Substitutions in an antibody Fv designed against DsrB

The target is protein DsrB from Chimaeribacter: MQVNDLVTVKTDGGPRREGVILAVEQFNEGVMYLVQLEDYPTGIWFFNEVDSLDGTFVEPRTPPSSS

The starting Fv, numbered sequentially along each chain: VH: QVQLVQSGAEVKKPGSSVKVSCKASGGTLRRYVVGWVRQAPGQGLEWVGSVFPVFGTTNYARKFQGRVTITADKSSNIAYMELTSLRFEDTAVYYCARQSGGAVDSNGNIVLFHFRVWGQGTTVTVSS VL: QSALTQPPSASGSPGQSVTISCTGTYNDVGRLNFVSWYQQHAGKVPKLMIFEVSYRPSGVPDRFSGSKSGNTASLTVSGLQAEDEADYYCSSYDSSLSRLVFGGGTKLTVL

The two are predicted to dock like this:
């Protein structure tokens, strides 16, 4: 996943939140994404930890049919 | 599922310090905001402060500025809250909690959402 | 910096609906959608019931709902049951001070 990709972000049992990647930071333990959200347009950092038992927070949004 | 287990009850004299630990199992603390919330007997919930371990960023309630230090040991999956210069009114149950999803904004400031996972609480009694 | 304002108590009979208010300011309740509600039974740890104003975590019954209008958030418990008797706390992020604020709590009694 890279800057400007459309994504969804995991919540605590509610709908996943839609967002756009603004920045990416690599770590040994995984990848952090700065994700623009509707009510937080400057972005919030989320972390996709490698082999996390908590699952993946940031996922690619399933696009519509190929254009 | 992640569980938070806190250190045992403490009885302290006024003017001393206490350090409460919070260890995660079945998940991690390192990549989440960890918050500390206390509850005095018969009183409501009161936020003490929070830490985001990856950046080492902390945020403390004004009331506790200068007396509280919140840290995280990234390698052992443990967070700590140390409160100094204890007073009788610091008698409370101290909870650690892990924020779910999100952590900091683009400037590195902690964004405080909600706490899904709570520790069992640690009773701190300040008594002479 | 003050606590969010909640009524100290609320009550209802089984099967009824009860609404608990949580009033703050533009900077803590009004501006963003980070209001949460916690339920606490006597002697127990708090449990998250509502996050981001109106969403329920997995395992929370749909008779718990949240809303916000202006600087006041509301928790509604419909179909009131005996086990809903507990203390309820709201919380929100104060974006101007970058701090978390709790309400004073509401003791809900089921009659």
């Amino acid at each position: 996943m890279q800057v400007n990709d459309l994504v969804t972000v995991k919540t605590d049992g509610g709908p996943r939140r839609e967002g756009v990647i603004l920045a990416v930071e690599q770590f040994n333990e995984g990848v952090m994404y700065l994700v623009q959200l509707e009510d937080y347009p400057t972005g919030i950092w989320f972390f996709n930890e490698v082999d996390s038992l908590d699952g993946t927070f940031v996922e690619p949004r399933t696009p519509p049919s190929s254009s | 599922q992640v569980q938070l287990v806190q250190s045992g009850a403490e009885v302290k004299k006024p003017g001393s310090s206490v350090k409460v630990s919070c260890k995660a199992s079945g998940g991690t603390l390192r990549r989440y905001v960890v918050g500390w919330v206390r509850q005095a007997p018969g009183q409501g919930l009161e936020w003490v402060g929070s830490v985001f371990p990856v950046f080492g960023t902390t945020n403390y309630a004004r009331k506790f500025q200068g007396r509280v230090t919140i840290t995280a040991d990234k390698s052992s999956n443990i967070a700590y809250m140390e409160l100094t210069s204890l007073r009788f009114e610091d008698t409370a149950v101290y909870y650690c909690a892990r924020q779910s999803g999100g952590a900091v904004d683009s400037n590195g400031n902690i964004v405080l959402f909600h706490f899904r996972v709570w520790g069992q609480g640690t009773t701190v009694t300040v008594s002479s | 910096q003050s606590a969010l304002t909640q009524p100290p108590s609320a009550s209802g009979s089984p099967g009824q609906s009860v609404t608990i208010s949580c009033t703050g300011t533009y900077n803590d309740v009004g501006r963003l959608n980070f209001v949460s509600w916690y339920q606490q039974h006597a002697g127990k740890v708090p449990k998250l019931m509502i996050f981001e104003v109106s969403y329920r975590p997995s395992g929370v019954p749909d008779r718990f709902s949240g809303s916000k209008s202006g600087n006041t958030a509301s928790l509604t418990v419909s179909g009131l049951q005996a086990e809903d008797e507990a203390d309820y706390y709201c919380s929100s992020y104060d974006s101007s001070l970058s701090r978390l604020v709790f309400g004073g709590g509401t003791k809900l009694t089921v009659l």

All structures and statements about binding here come from computation, not experiment.

Design 1. Heavy-chain R31N (CDR-H1) replaces an arginine that lies against target Glu29 and Phe47 and salt-bridges Glu49. Heavy-chain G101Q (CDR-H3) replaces a glycine grazing target Phe46 and Phe57. The pair is predicted to stabilize the complex and becomes the parent sequence. Asn31 meets target Met32 and Phe47, while Gln101 hydrogen-bonds to the Phe47 backbone and contacts Phe47 and Phe57. Heavy-chain Arg30 gains a salt bridge to target Glu29. Filling the space beside the glycine plausibly helps offset lost CDR-H3 contacts with target Trp45 and Tyr40, although neither substitution is tested alone.

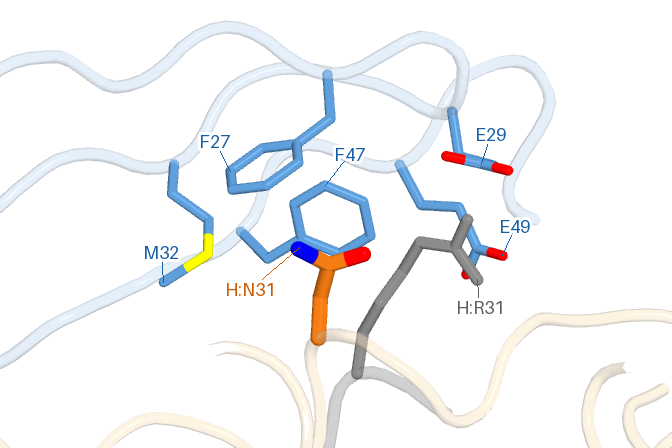
Heavy-chain R31N near target Glu29, Met32, Phe47 and Glu49, with the old side chain gray, the new one orange and target residues blue. Only one of the repeated predictions is pictured each time, with dashes for its possible hydrogen bonds; a bond that most other predictions lack is treated as absent in the text.

Design 2. Heavy-chain R30Y, S106A and H114Y accompany light-chain F34Y. In the parent sequence, Arg30 pairs with target Glu29, Ser106 contacts Leu34 and Thr42 and bonds backbone to backbone with Gly43, His114 hydrogen-bonds to Asp12, and Phe34 skims Tyr40. Predicted stability rises, and all four are carried forward. Tyr30 rests on target Phe27, Ala106 keeps the serine's contacts, Tyr114 both bonds to and packs against Asp12, and Tyr34 hydrogen-bonds to Tyr40. Heavy-chain Lys74 takes over the target Glu29 salt bridge. The tyrosines may help by offering both ring surface and a hydroxyl.

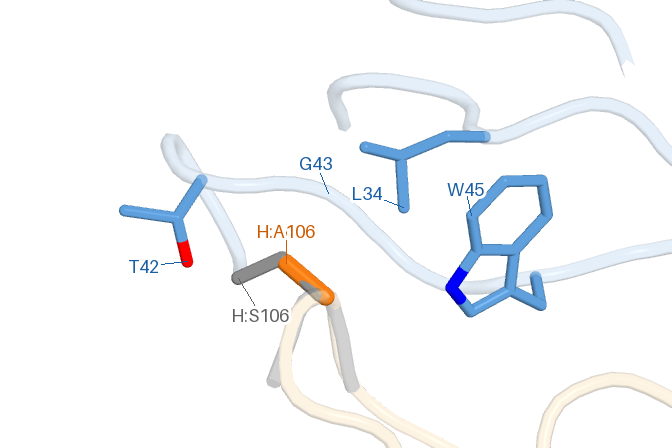
Heavy-chain S106A beside target Leu34, Thr42, Gly43 and Trp45.

Design 3. Heavy-chain Y32I removes a tyrosine that lies on target Phe47 and hydrogen-bonds to Glu49, while heavy-chain V54I enlarges a CDR-H2 valine touching target Phe27 and Met32. This is predicted to destabilize the complex and is not kept. Ile54 retains the valine's partners, but Ile32 finds none, and heavy-chain Thr28 and Asn31 also lose contacts. Loss of the tyrosine's reach and hydroxyl is the likelier cause.

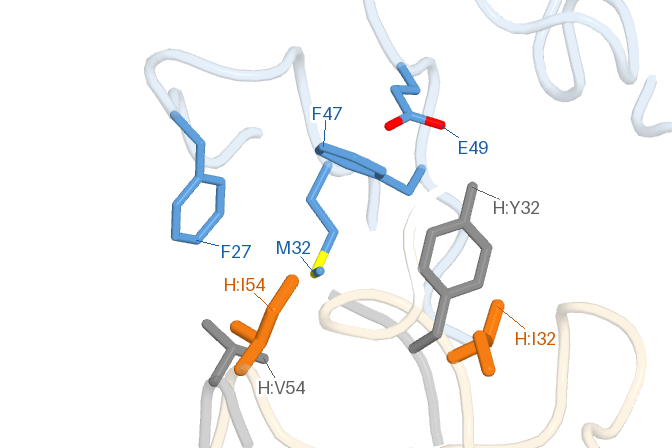
Heavy-chain V54I and Y32I with target Phe27, Met32, Phe47 and Glu49.

Design 4. Heavy-chain G102D alters a glycine close to target Ile44, Trp45 and Phe46, and light-chain P57L alters a CDR-L2 proline grazing target Asp12. The modelled complex is destabilized, so the parent sequence stands. Asp102 now meets target Trp45 and Phe46, and Leu57 meets Asp12. These added contacts do not explain the result, though placing a carboxylate against aromatic residues may be costly.

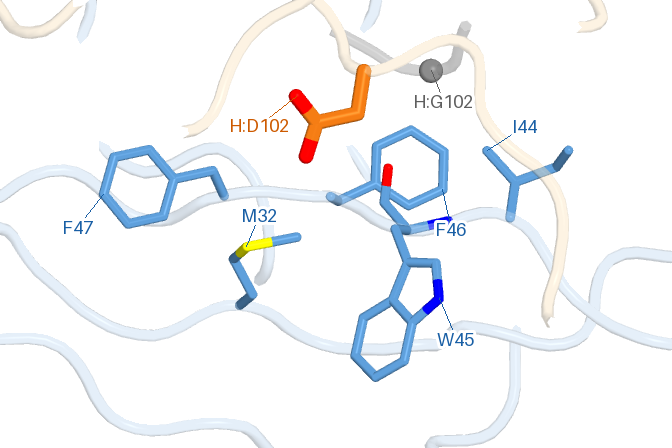
Heavy-chain G102D among target Met32, Ile44, Trp45, Phe46 and Phe47.

Design 5. Heavy-chain G27T and F55W replace a glycine at the edge of target Glu49 and a phenylalanine resting on target Trp45. Predicted stability is essentially unchanged, and neither is adopted. Thr27 hydrogen-bonds to target Glu49, and Trp55 spans Trp45 and Met32, but heavy-chain Val54 loses Met32. The larger ring may simply take over its neighbour's contact.

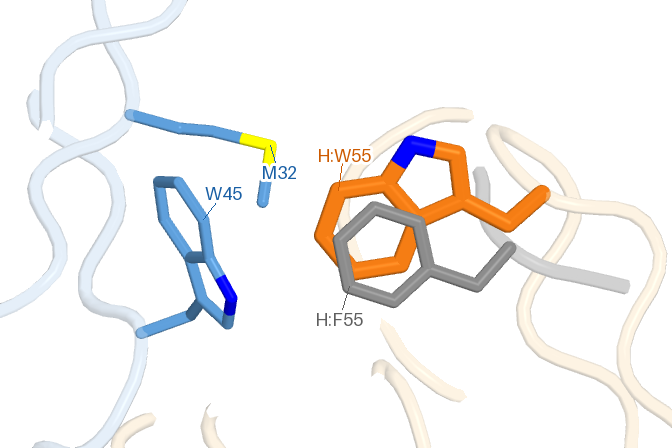
Heavy-chain F55W beside target Met32 and Trp45.

Design 6. Heavy-chain T28D changes a threonine that contacts target Glu29 and Phe47 and hydrogen-bonds through its backbone to Glu49. Light-chain Y55N changes a tyrosine lying over target Gly14 and Pro15. Together they are predicted to destabilize the complex greatly and are discarded. Asp28 only brushes target Asp54, and Asn55 has no lasting partner. Two separate patches are thus lost, and an aspartate probably suits the acidic surroundings of position 28 poorly.

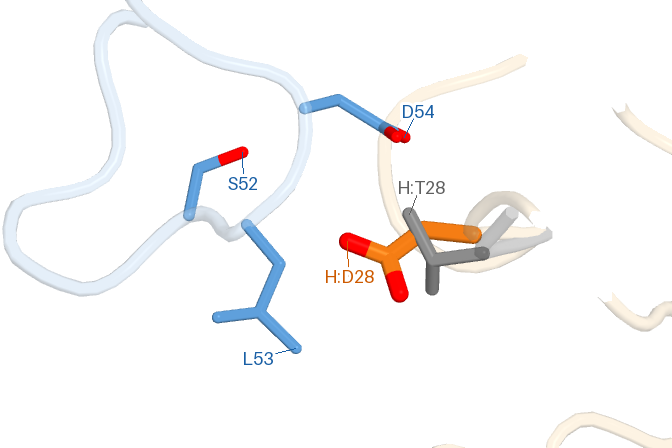
Heavy-chain T28D near target Ser52, Leu53 and Asp54, with the old binder superimposed on the new pose.

Design 7. Heavy-chain G27L, N31S and F52I are combined with light-chain Y34L. Beforehand, Gly27 grazes target Glu49, Asn31 touches Met32 and Phe47, Phe52 touches Met32, and Tyr34 bonds to Tyr40. The prediction is a destabilized complex, leaving the parent sequence in place. Leu27 makes only glancing contact, Ser31 keeps just target Phe47, and Ile52 and Leu34 disengage. Heavy-chain Tyr32 also trades target Phe47 and Glu49 for a bond to Asp54. The shorter side chains probably contribute jointly.

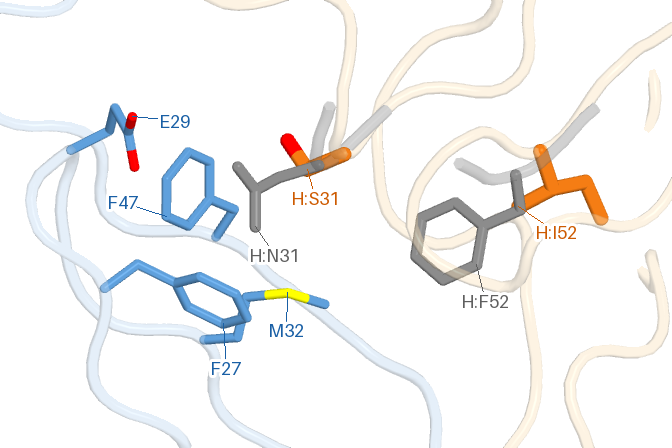
Heavy-chain N31S and F52I with target Phe27, Glu29, Met32 and Phe47.

Design 8. Heavy-chain V111A, Y114M and R116W are joined by the light-chain framework substitution F51M. Val111 touches target Tyr40, while the other three converge on target Asp12: Tyr114 by a hydrogen bond, Arg116 by a salt bridge, and Phe51 by packing that extends to Gly13. A large destabilization is predicted, and the set is dropped. Ala111 and Met114 lose contact, while Trp116 and Met51 merely lie against target Asp12. Stripping two polar partners from this carboxylate is a likely cost.

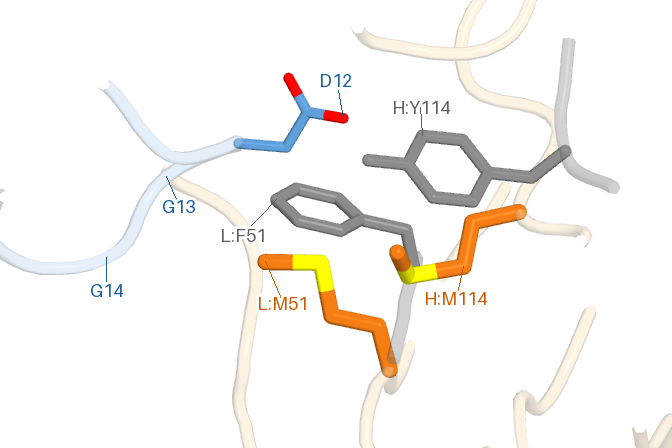
Light-chain F51M and heavy-chain Y114M near target Asp12, Gly13 and Gly14.

Design 9. Heavy-chain N31R restores arginine in place of the asparagine on target Met32 and Phe47. Heavy-chain A106P replaces the alanine that touches target Leu34 and Thr42 and bonds to the Gly43 backbone. The complex is predicted to be strongly destabilized, and neither is retained. Arg31 salt-bridges target Glu29, but heavy-chain Thr28 and Tyr32 both lose Phe47. Pro106 gains a backbone bond to target Trp45 and forfeits the one to Gly43, plausibly because proline has no amide hydrogen.

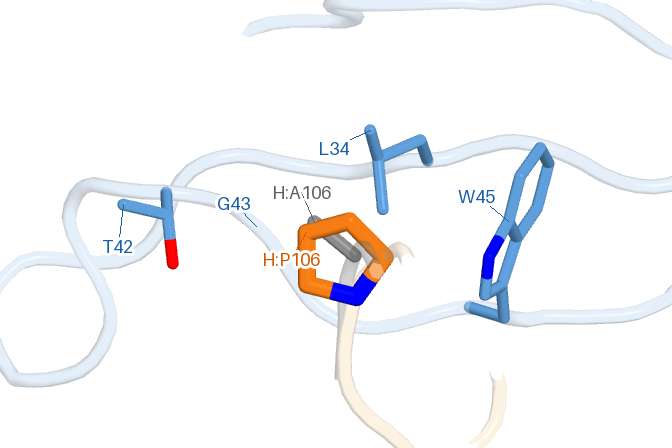
Heavy-chain A106P beside target Leu34, Thr42, Gly43 and Trp45.

Design 10. Heavy-chain T28S trims the threonine on target Glu29, Phe47 and Glu49, and light-chain Y55N again replaces the tyrosine over target Gly14 and Pro15. Predicted stability falls sharply, so the parent sequence remains. Neither new residue holds a contact. Serine is uncharged, so acidity cannot explain both this result and design 6. The missing threonine methyl, the shared Y55N, or both may be responsible.

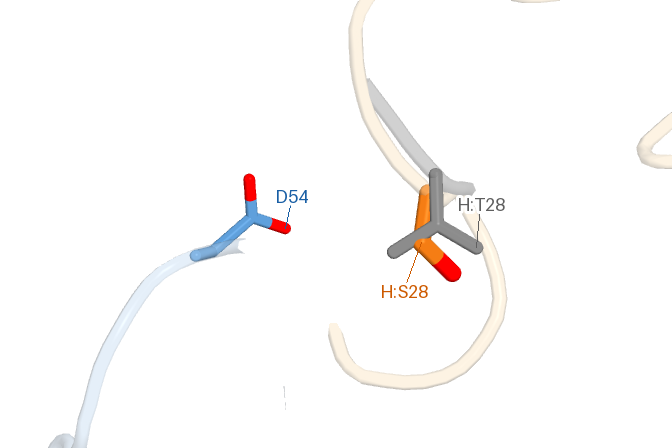
Heavy-chain T28S near target Asp54, with the old binder superimposed on the new pose.

Design 11. Heavy-chain G27D, F55I, V111L and Y114S alter residues that respectively graze target Glu49, rest on Trp45, touch Tyr40 and bond to Asp12. The combination is predicted to destabilize the complex severely and is set aside. The pose shifts: Ile55 moves to target Met32 and Leu111 to Ile44, while Ser114 keeps the Asp12 bond without the packing. Heavy-chain Thr28 loses its hold on target Glu29, Phe47 and Glu49. Asp27 sits near target Asp54, so repulsion may contribute.

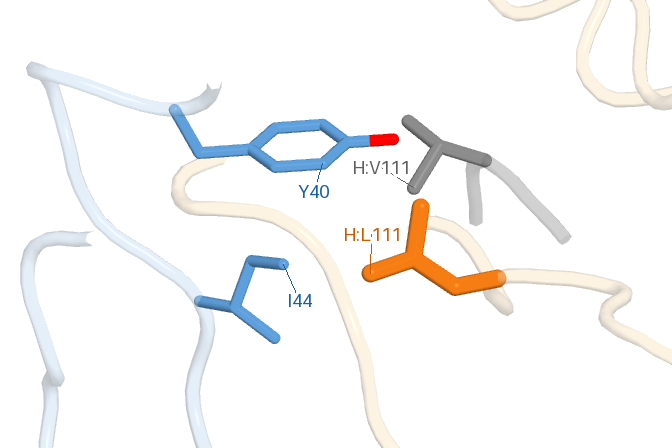
Heavy-chain V111L with target Tyr40 and Ile44.

Design 12. Heavy-chain N31R and A106S return two starting residues, replacing the asparagine on target Met32 and Phe47 and the alanine on Leu34, Thr42 and Gly43. The predicted effect is destabilizing, and the reversions are not kept. Ser106 preserves the target Gly43 bond and adds one to Thr42. Arg31 again pairs with target Glu29 while heavy-chain Thr28 and Tyr32 lose Phe47, suggesting that it disturbs its neighbours. Design 9 differs only at position 106, so its larger predicted loss points to proline.

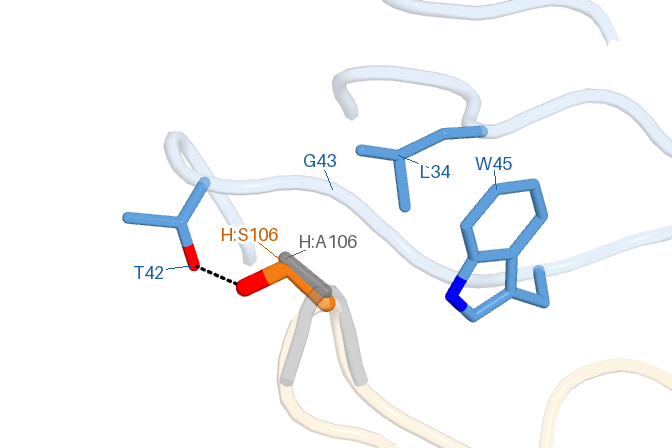
Heavy-chain A106S beside target Leu34, Thr42, Gly43 and Trp45.

Design 13. Heavy-chain F55L and light-chain Y55D replace the rings on target Trp45 and on target Gly14 and Pro15, respectively. Computation indicates a destabilized complex, and the parent sequence is retained. Leu55 scarcely reaches target Trp45, heavy-chain Asp105 loses its backbone bond to that residue, and light-chain Asp55 makes no stable contact. Both sites probably benefit from a broad aromatic face.

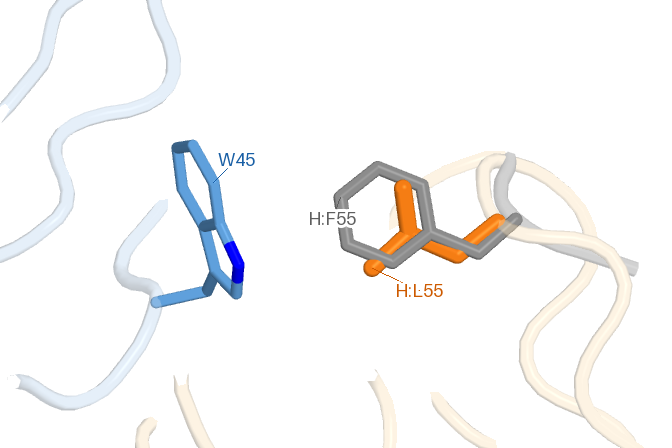
Heavy-chain F55L next to target Trp45.

Design 14. Heavy-chain F52K, V54L and G102F accompany light-chain Y55D. Phe52 touches target Met32, Val54 touches Phe27 and Met32, Gly102 skirts Ile44 to Phe46, and Tyr55 covers Gly14 and Pro15. These are predicted to destabilize the complex greatly and are not adopted. Lys52 and Asp55 disengage, and Leu54 keeps only target Met32. Phe102 meets target Met32 and Trp45, while heavy-chain Asn31 and Phe55 lose those respective partners. As in design 4, a side chain at position 102 adds contact without evident benefit, perhaps because space is tight.

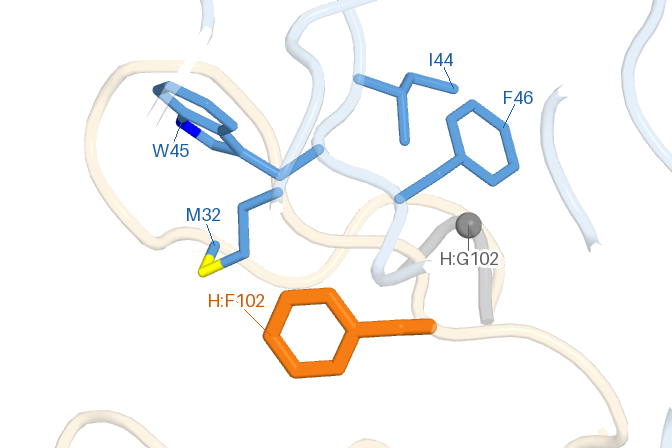
Heavy-chain G102F among target Met32, Ile44, Trp45 and Phe46.

Design 15. Heavy-chain Q99N and F113L shorten two CDR-H3 residues that have no persistent target contact in the parent sequence. The pair is predicted to stabilize the complex and is carried forward. Neither new residue engages the target, and heavy-chain Phe52 loses target Met32. The contacts do not explain the gain, which might reflect the loop's internal packing.

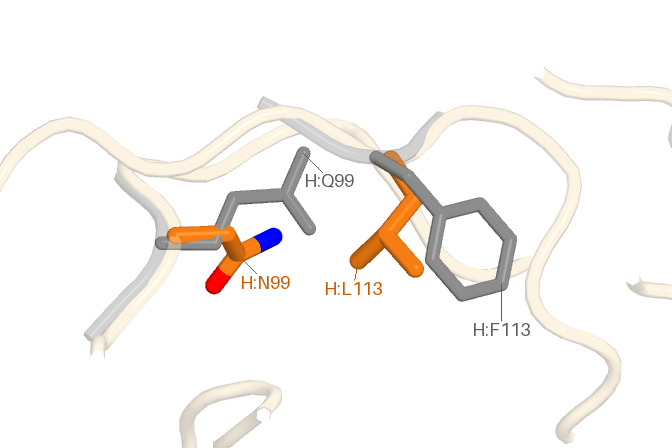
Heavy-chain Q99N and F113L, with no target residue close enough to be drawn.

Design 15 is the best overall, with a confidently modelled interface and far greater predicted stability than the starting complex. It carries heavy-chain R30Y, R31N, Q99N, G101Q, S106A, F113L and H114Y, plus light-chain F34Y.

Its sequence is: VH: QVQLVQSGAEVKKPGSSVKVSCKASGGTLYNYVVGWVRQAPGQGLEWVGSVFPVFGTTNYARKFQGRVTITADKSSNIAYMELTSLRFEDTAVYYCARNSQGAVDANGNIVLLYFRVWGQGTTVTVSS VL: QSALTQPPSASGSPGQSVTISCTGTYNDVGRLNYVSWYQQHAGKVPKLMIFEVSYRPSGVPDRFSGSKSGNTASLTVSGLQAEDEADYYCSSYDSSLSRLVFGGGTKLTVL

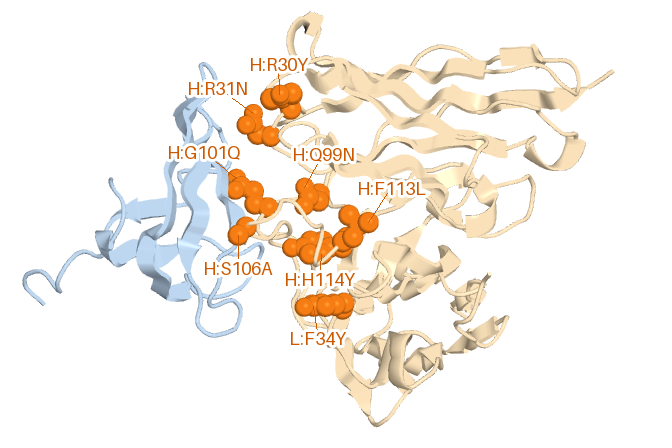
The final complex, with the target pale blue, the binder pale orange and side chains that differ from the start as orange spheres.

Because substitutions were made in groups, preferences at single positions are inferences. The predictions favor a binder that surrounds target Phe47 with uncharged side chains: heavy-chain Thr28, Asn31, Tyr32 and Gln101, with Thr28 and Tyr32 also bonding to target Glu49. Heavy-chain residues 104 to 106 supply backbone bonds to target Trp45 and Gly43, which suits a small residue with a free amide at 106. Heavy-chain Val54 and Val111 provide nonpolar contact with target Met32 and Tyr40, and an aromatic residue at heavy-chain 55 covers Trp45.

Polar partners are favored for target Asp12 (heavy-chain Ser100 and Tyr114), Asp54 (heavy-chain Arg116) and Tyr40 (light-chain Tyr34). Light-chain Phe51 and the Ser58 backbone further enclose target Asp12. Light-chain Tyr55 seems worth keeping, although it is not among the final model's steady contacts. The predictions disfavor designs with aspartate at heavy-chain 27 or 28, arginine at 31, aspartate or phenylalanine at 102, or proline at 106, even where these add contacts.